Reading an antibody interface with a Paracoccus lysozyme inhibitor domain

The target is a C-type lysozyme inhibitor domain-containing protein from Paracoccus, possibly just one domain of it. Its site combines strands with loops rich in small residues, whose backbone is open to hydrogen bonding.

Target sequence: MMVKFLAGTALSLIALPLWAEPTLSIPLPLTEEISVLPTEYTCADGEVLKVKYVNAGDNRLAILPIDGTERIFVNVISASGARYVAGEYEWWSKGDTASFTNQLEDQSVQECQSRE

Starting antibody Fv: VH: EVQLVESGGGLVQPGGSLRLSCAASGFTFSSHSMNWVRQAPGKGLEWVGEIQLKKLGYTTHYAESVKGRFTISRDDSKNSLYLQMNSLKTEDTAVYYCARFVAGFSSFKSPEYAFDPWGQGTTVTVSS VL: DIVMTQTPLSLSVTPGQPASISCKSSQSLKHNSGDNFLNWVLQKPGQSPQRLIYEASNRASGVPDRFSGSGSGTDFTLKISRVEAEDVGVYYCMQALPAYTFGQGTKLEIK

A model of the two together, with the target as the first chain:
């Protein structure tokens, strides 16, 4: 009397850690309507840049990638267009065009245009 | 044909209010920032203010001489620009123009950005 | 605020002769992009203003090549190589960097 259990393949159950990707949330009590407006730009070097404009009353941001990592740019005073800064970087939007500069480098400029 | 047509000018007493309108046609109004410029009698041009696109939250900027008294707004569904003027002073007497200024960077110039349309103007007189 | 100063404030020119208008700003109009945010505007008698030159040296659509702009930073010049009767009017420089500010205007007349 021979009962052969063909032991199925030894499943190496690698218990993969379940990681939630790190996120940032800043709860603000706002009394005004919020808009989050994605805009796609084509830059002079052919690069495509995806920018999100967050308009939340006096809290105005531009979120765009720097070297593959999204950075939060904060709106600063300007009379022409809208200027946003993050450290040494400047994103300046005027109509459907914009410039990206590094304020610590001479002639660091990338000009971009949105298509809507 | 690109056109900007101002309206709503008139005679008003000091401390009064007036609302100007600018009707736009012949271009995609919602894709451009818009400006008000004024010219006092016998004087030069003075920029009044600017309003940005919807994606920028319709952000406004004003000349110091009008800040706190004037409000620029726009209605993209009506291709219309507005100037609400409160607490008017005699020095606000002028012809008021709406204008589309090219506000772009040089790498992306198009034929449209080589042209700055101005309206014909509407006259505001602030007098006792 | 940026102050824009034009010289001369008036100019009387014989047709066919050159004309030159200077515009100086109280601070640099040169952005890190290399662009100079300085425009030239003409208001002909009884007409609305019209742009002649944008970003210091670029002619607007339909502007004759006898008009040229030059300069950088704080010092800018508009030149008309041969003045014609239709060039009569008031010429304004306008800065477009941290706001829009006009110069006082230069009235061009034919002698």
């Amino acid at each position: 009397m021979m009962v052969k259990f063909l032991a199925g393949t030894a499943l190496s159950l690698i218990a993969l850690p379940l990681w939630a990707e790190p996120t940032l949330s800043i709860p603000l009590p706002l009394t005004e309507e919020i808009s989050v407006l994605p805009t796609e730009y084509t830059c002079a070097d052919g690069e495509v840049l995806k920018v999100k404009y967050v308009n939340a009353g006096d809290n105005r941001l531009a979120i765009l990638p720097i070297d593959g990592t999204e950075r939060i740019f904060v709106n600063v005073i300007s009379a022409s267009g809208a200027r946003y800064v993050a450290g040494e970087y400047e994103w300046w939007s005027k109509g459907d065009t914009a410039s990206f500069t590094n304020q610590l480098e001479d002639q660091s400029v990338q000009e971009c245009q949105s298509r809507e | 044909e690109v056109q900007l047509v101002e309206s709503g000018g008139g005679l008003v007493q000091p401390g009064g209010s007036l609302r100007l309108s600018c009707a736009a046609s012949g271009f995609t109004f919602s894709s451009h920032s818009m400006n008000w410029v004024r010219q006092a009698p016998g004087k030069g041009l003075e920029w009044v203010g600017e309003i940005q696109l919807k994606k920028l939250g319709y952000t406004t900027h004003y000349a110091e001489s009008v800040k706190g008294r004037f409000t620029i707004s726009r209605d993209d569904s009506k291709n219309s620009l507005y100037l609400q003027m409160n607490s008017l002073k005699t020095e606000d007497t002028a012809v008021y123009y709406c204008a589309r200024f090219v506000a772009g960077f040089s790498s992306f110039k198009s034929p449209e950005y080589a042209f700055d349309p101005w309206g014909q103007g509407t006259t505001v007189t602030v007098s006792s | 605020d940026i102050v824009m100063t034009q010289t001369p404030l008036s100019l009387s020119v014989t047709p066919g002769q050159p004309a030159s208008i200077s515009c100086k700003s109280s601070q640099s109009l040169k952005h890190n992009s290399g662009d100079n945010f300085l425009n030239w505007v003409l208001q002909k008698p009884g007409q609305s203003p019209q742009r002649l030159i944008y970003e210091a040296s670029n002619r607007a659509s339909g502007v004759p090549d006898r008009f040229s702009g030059s300069g950088s930073g704080t010092d800018f010049t508009l030149k008309i190589s041969r003045v014609e009767a239709e060039d009569v009017g008031v010429y304004y420089c306008m800065q477009a960097l941290p706001a829009y500010t006009f110069g006082q205007g230069t009235k061009l007349e034919i002698k």

Numbering runs sequentially along each chain, and antibody residues are marked heavy or light. At the start, heavy CDR-H2 meets target Tyr53, Gly81 and Gly95, heavy CDR-H3 covers target Lys94 and Glu111, and light CDR-L3 reaches target Ala79. All structures and binding outcomes here are computed predictions, not measurements. Each mutant is compared with the parent, the best design so far.

What does light Pro98→Asn do in CDR-L3?

Prediction: Binding is essentially unchanged, and the parent stays. The proline's backbone hydrogen bonds to that of target Ala79, whereas asparagine rests against target Lys94 in a different pose. The two arrangements appear to be worth about the same.

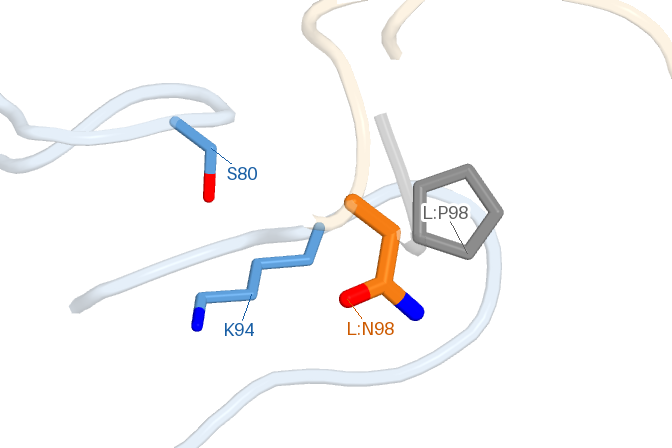
Light Pro98→Asn with the old binder laid onto the new pose, showing the old side chain in gray, the new in orange, and target Ser80 and Lys94 in blue. Only one of the repeated predictions is pictured each time, with dashes for its possible hydrogen bonds; the description keeps to bonds found in a majority of the models.

How does heavy Ser33→Pro fare in CDR-H1?

Prediction: The swap is predicted to strengthen binding, and this mutant becomes the parent. Serine has no steady partner, while proline sits against target Gly95, plausibly because a glycine leaves room for the ring. Heavy Lys55 gains a salt bridge to target Asp96, and heavy His61 a hydrogen bond to the target Gly81 backbone. These gains seem to outweigh the hydrogen bonds that heavy Ser106 and Ser107 lose with target Glu111.

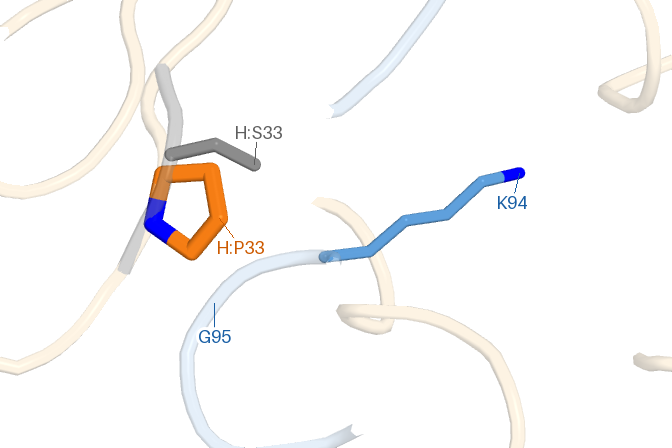
Heavy Ser33→Pro beside target Lys94 and Gly95.

What follows from heavy Glu50→His in CDR-H2?

Prediction: Binding is expected to weaken sharply. Glutamate lies against target Ser80 and hydrogen bonds to the target Gly81 backbone. The mutant has no reliable pose; perhaps a rigid, mostly neutral ring cannot reproduce that geometry.

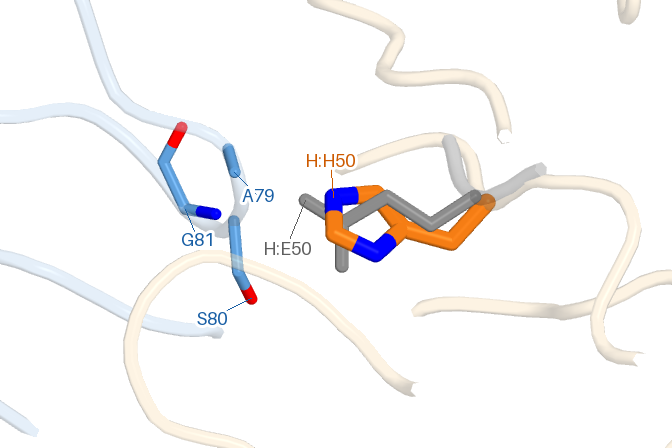
Heavy Glu50→His laid onto the parent's pose, with target Ala79, Ser80 and Gly81.

What about heavy Gln52→Ser in the same loop?

Prediction: Modeled binding weakens greatly. Glutamine spans two target loops, touching Gly81 and hydrogen bonding to the backbone of Gly95. Serine is probably too short for this, though the mutant cannot be placed with confidence.

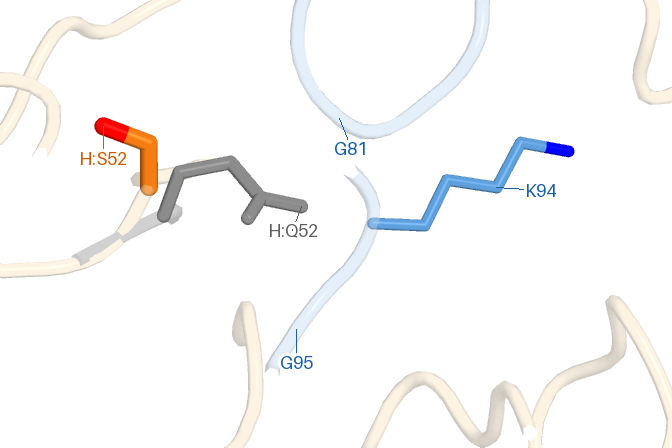
Heavy Gln52→Ser with target Gly81, Lys94 and Gly95.

How does the interface respond to heavy Thr59→Asp in CDR-H2?

Prediction: This swap is predicted to weaken binding severely. In the parent, threonine only grazes target Arg60, Gly81 and Ala82. Aspartate presses against that arginine, which also gains a hydrogen bond to the heavy Leu56 backbone. Pairing opposite charges looks attractive, so the contacts do not explain the loss.

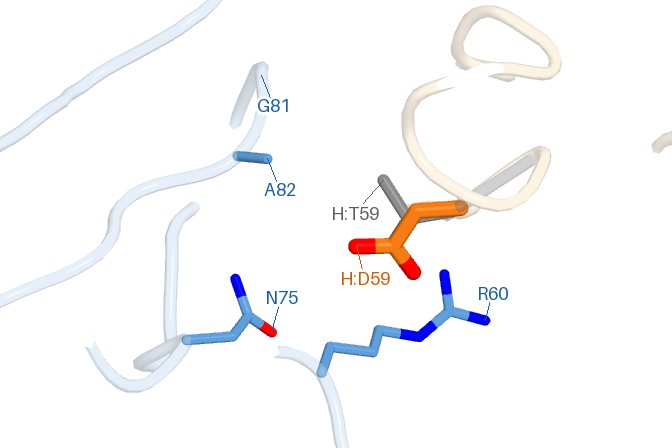
Heavy Thr59→Asp among target Arg60, Asn75, Gly81 and Ala82.

What happens with heavy Pro33→Asn?

Prediction: Computed binding weakens, so proline stays. Asparagine merely brushes target Gly81 and Gly95, giving up the ring's closer fit on the latter. New hydrogen bonds form elsewhere, but heavy Gln52 loses its bond to target Gly95, and heavy Lys55 and Leu56 lose their packing against target Leu37 and Ser93, respectively. Proline may help seat the neighboring CDR-H2.

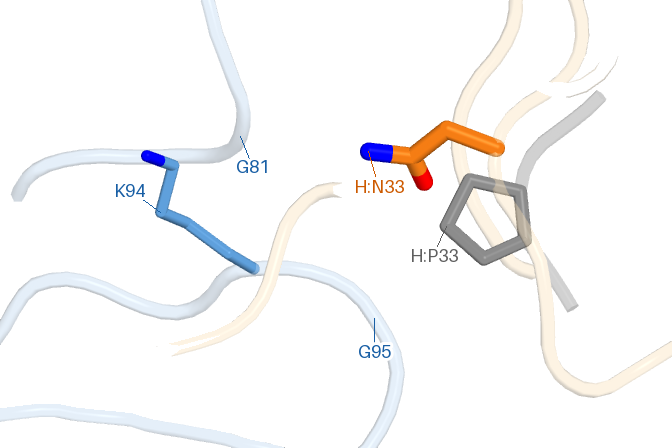
Heavy Pro33→Asn near target Gly81, Lys94 and Gly95.

What is the effect of light Ala99→Phe in CDR-L3?

Prediction: The swap is expected to weaken binding. Alanine skims target Ala79, while phenylalanine reaches target Ile77 and Ser78 in a shifted pose. Despite some gains elsewhere, heavy Pro33 loses target Gly95, and heavy Glu50 loses target Ser80 and Gly81. The large ring seems to win its contacts at the expense of better ones.

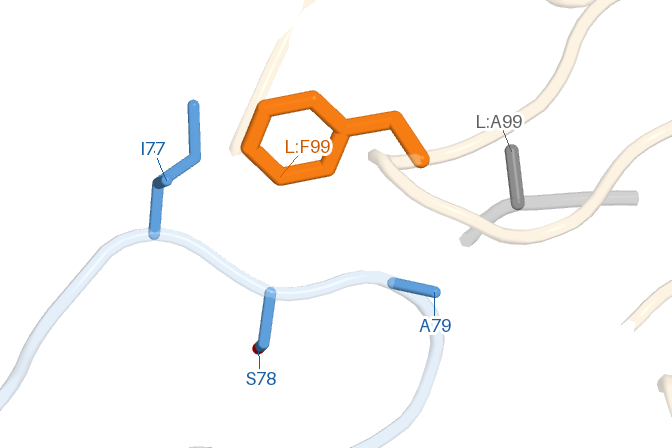
Light Ala99→Phe beside target Ile77, Ser78 and Ala79.

How does heavy Glu50→Asn compare with the parent?

Prediction: Modeled binding is far weaker, and no dependable pose emerges. Asparagine can hydrogen bond, but it is uncharged and shorter than glutamate, so it may miss target Ser80 and the Gly81 backbone.

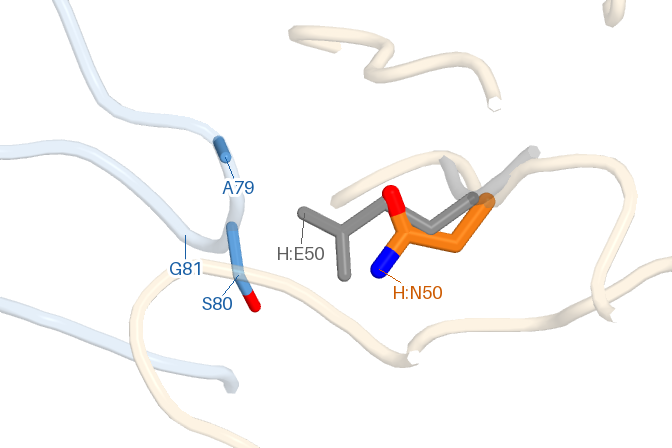
Heavy Glu50→Asn laid onto the parent's pose, with target Ala79, Ser80 and Gly81.

And heavy Glu50→Asp?

Prediction: Binding is predicted to weaken, though less than with histidine or asparagine. Aspartate gives up target Ser80 and Gly81 and scarcely reaches target Ala79. The pose shifts, bringing light Tyr100 onto that alanine but costing heavy Pro33 and Gln52 their hold on target Gly95, and heavy Leu56 its contact with target Ser93. Together, these swaps suggest that both charge and reach matter here.

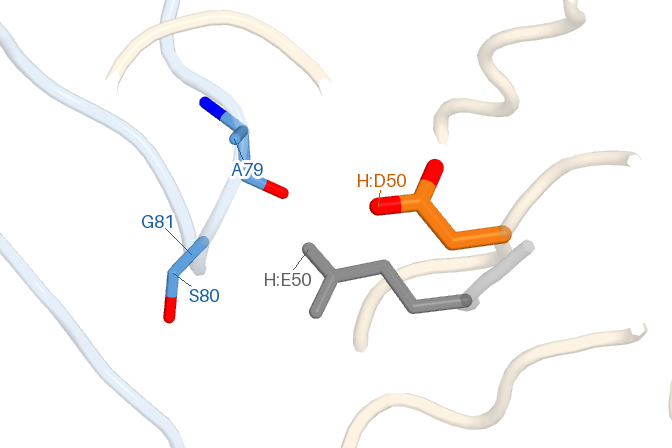
Heavy Glu50→Asp with target Ala79, Ser80 and Gly81.

What does heavy Ser31→Tyr do in CDR-H1?

Prediction: It weakens computed binding greatly. Serine makes only glancing contact with target Asp96 and Glu116. A bulky aromatic ring may fit poorly at this acidic edge, but the mutant's pose is too uncertain to tell.

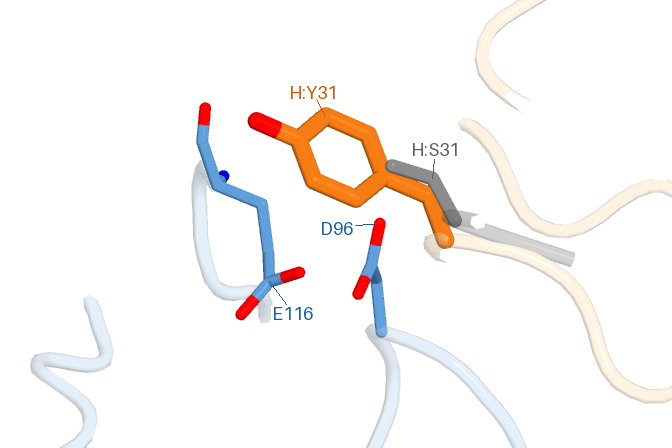
Heavy Ser31→Tyr laid onto the parent's pose, with target Asp96 and Glu116.

How does light Ala96→Leu fare in CDR-L3?

Prediction: Binding is expected to strengthen, and leucine is carried forward in the new parent. Either residue hydrogen bonds to target Lys94 through its backbone, so the benefit seems indirect. Heavy Phe105 now meets target Gln113, heavy Tyr113 meets target Thr97, and the light Leu97 backbone hydrogen bonds to target Ser80. The larger nonpolar side chain may help position both CDR3 loops.

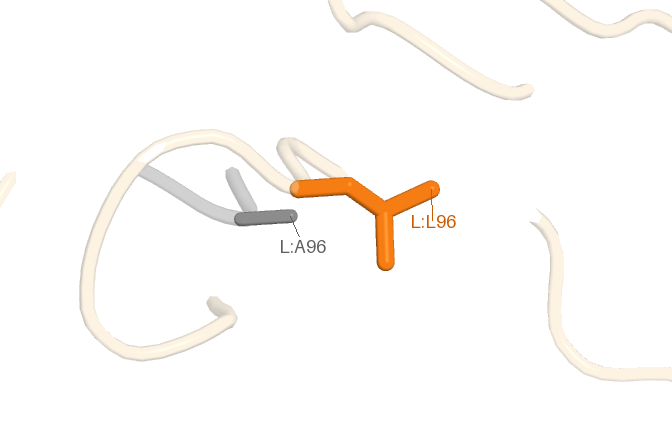
Light Ala96→Leu, with no target residue close enough to draw.

What does light Pro98→Asn do in this parent?

Prediction: Here it is predicted to weaken binding sharply. Proline lightly touches target Ala79 and Ser80, and the mutant finds no convincing pose. Since the same swap is neutral in the starting design, proline's rigidity may matter only in the arrangement adopted with heavy Pro33 and light Leu96.

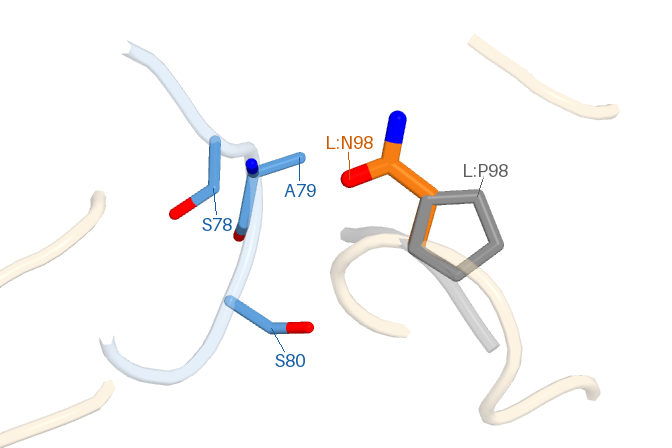
Light Pro98→Asn laid onto the parent's pose, with target Ser78, Ala79 and Ser80.

What comes of heavy Ser107→Met in CDR-H3?

Prediction: Modeled binding weakens severely. Serine only grazes target Gln113, and the mutant cannot be reliably placed. So faint a contact does not explain the loss; the loop's shape may depend on a small polar residue.

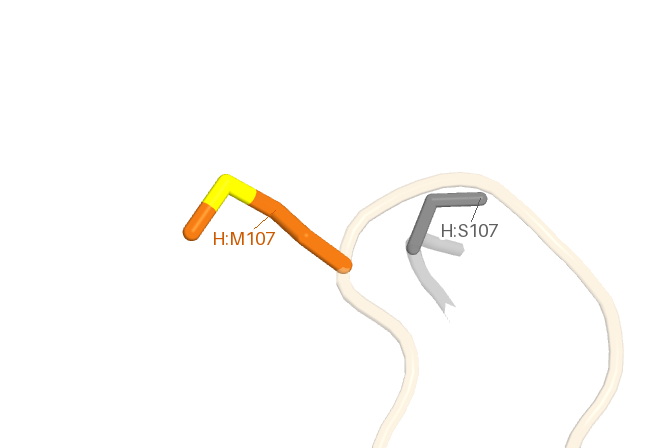
Heavy Ser107→Met laid onto the parent's pose, with no target residue close enough to draw.

What about heavy Lys54→Glu in CDR-H2?

Prediction: Much weaker binding is expected, with no trustworthy pose. Lysine just brushes target Leu37 and Asn55, so no salt bridge to the target is lost. Reversing the charge might be unfavorable beside heavy Lys55, which pairs with acidic target Asp96.

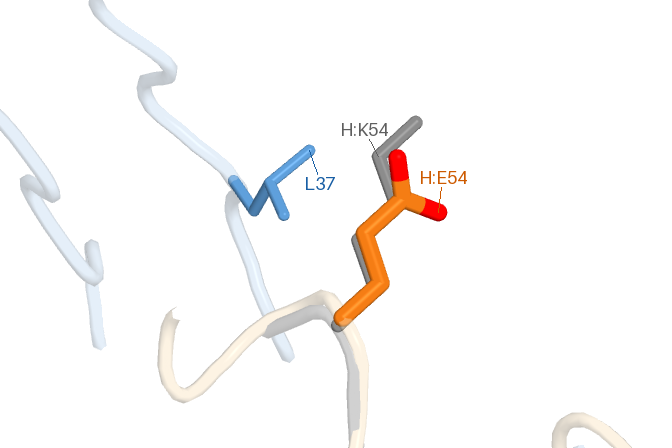
Heavy Lys54→Glu laid onto the parent's pose, with target Leu37.

How does the interface respond to heavy Ser110→Arg in CDR-H3?

Prediction: The swap greatly weakens predicted binding. Serine sits at the edge of contact with target Glu111. Arginine could in principle pair with that acid, but no clear pose results, perhaps because the loop cannot house its bulk.

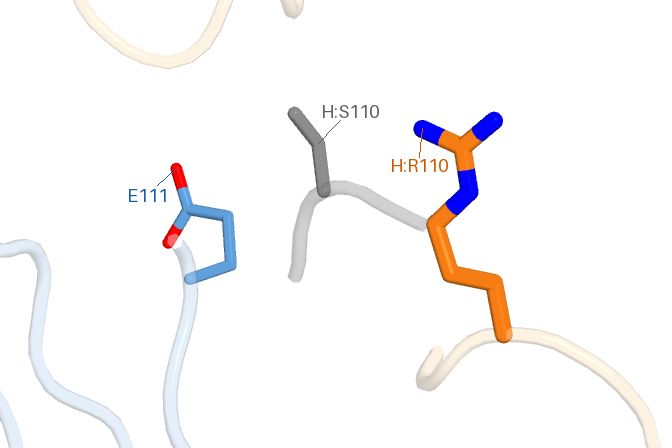
Heavy Ser110→Arg laid onto the parent's pose, with target Glu111.

What is the effect of heavy Leu56→Val in CDR-H2?

Prediction: Binding is computed to be far weaker. Leucine nestles among target Tyr53, Ala82 and Ser93, whereas the mutant's placement is uncertain. Valine is also nonpolar, but it is shorter and branches nearer the backbone, so it probably fills this space poorly.

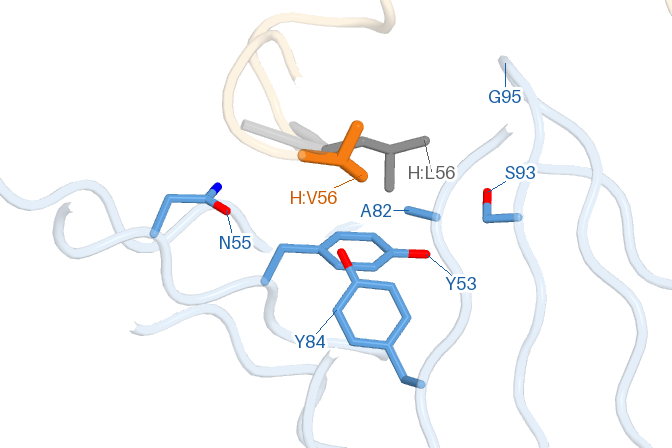
Heavy Leu56→Val laid onto the parent's pose, with target residues including Tyr53, Ala82, Tyr84 and Ser93.

What happens with light Asn32→Pro in CDR-L1?

Prediction: Proline is predicted to strengthen binding and is kept. It retains asparagine's contact with target Val109 and adds target Gln107. The nonpolar ring plausibly suits the valine and may also steady the antibody loop.

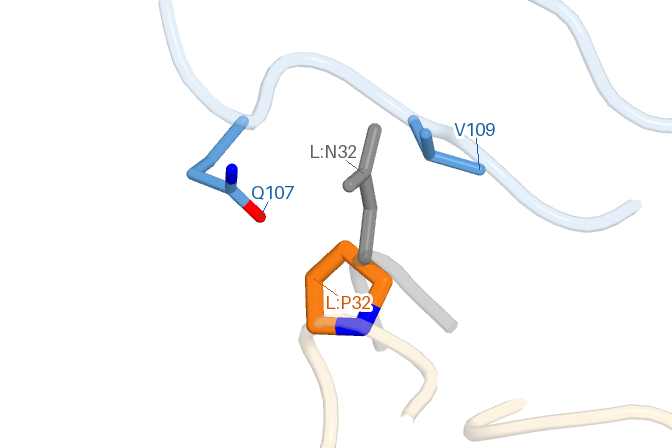
Light Asn32→Pro with the old binder laid onto the new pose, beside target Gln107 and Val109.

The best design overall carries heavy Ser33→Pro / light Asn32→Pro / light Ala96→Leu. Its interface is modeled with confidence, and it is predicted to bind far more strongly than the start.

Final sequence: VH: EVQLVESGGGLVQPGGSLRLSCAASGFTFSSHPMNWVRQAPGKGLEWVGEIQLKKLGYTTHYAESVKGRFTISRDDSKNSLYLQMNSLKTEDTAVYYCARFVAGFSSFKSPEYAFDPWGQGTTVTVSS VL: DIVMTQTPLSLSVTPGQPASISCKSSQSLKHPSGDNFLNWVLQKPGQSPQRLIYEASNRASGVPDRFSGSGSGTDFTLKISRVEAEDVGVYYCMQLLPAYTFGQGTKLEIK

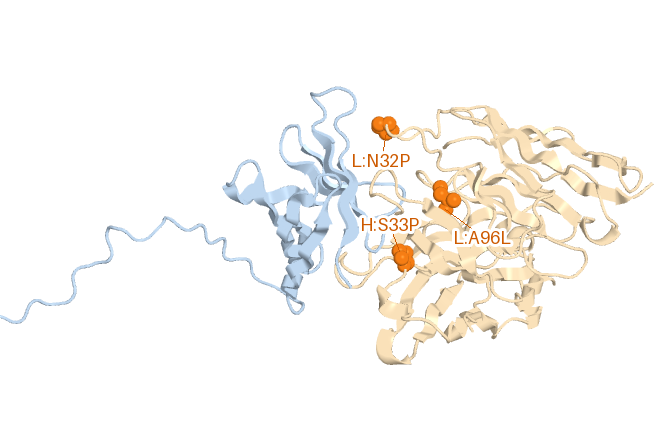
The whole final complex, with the target pale blue, the binder pale orange and the side chains that differ from the start as orange spheres.

The predictions favor a binder that fits closely around the target's Gly81 and Gly95 loops. That calls for a long acidic side chain at heavy Glu50, a long amide at heavy Gln52 and a compact ring at heavy Pro33. Heavy Leu56 supplies nonpolar reach toward target Tyr53, while heavy Lys55 offers a positive charge to target Asp96. Aromatic heavy His61, Phe105, Phe108 and Tyr113 also carry the modeled interface, although no swap tests them. In the light chain, the predictions prefer Pro32 against target Val109, and Leu96 together with Pro98 in CDR-L3.

They disfavor shortening heavy Glu50, Gln52 or Leu56, placing acids at heavy Lys54 or Thr59, and putting large side chains at heavy Ser31, Ser107 or Ser110 or at light Ala99. A residue that hardly touches this target is not necessarily free to change, and a nearby opposite charge is no guarantee of a predicted gain.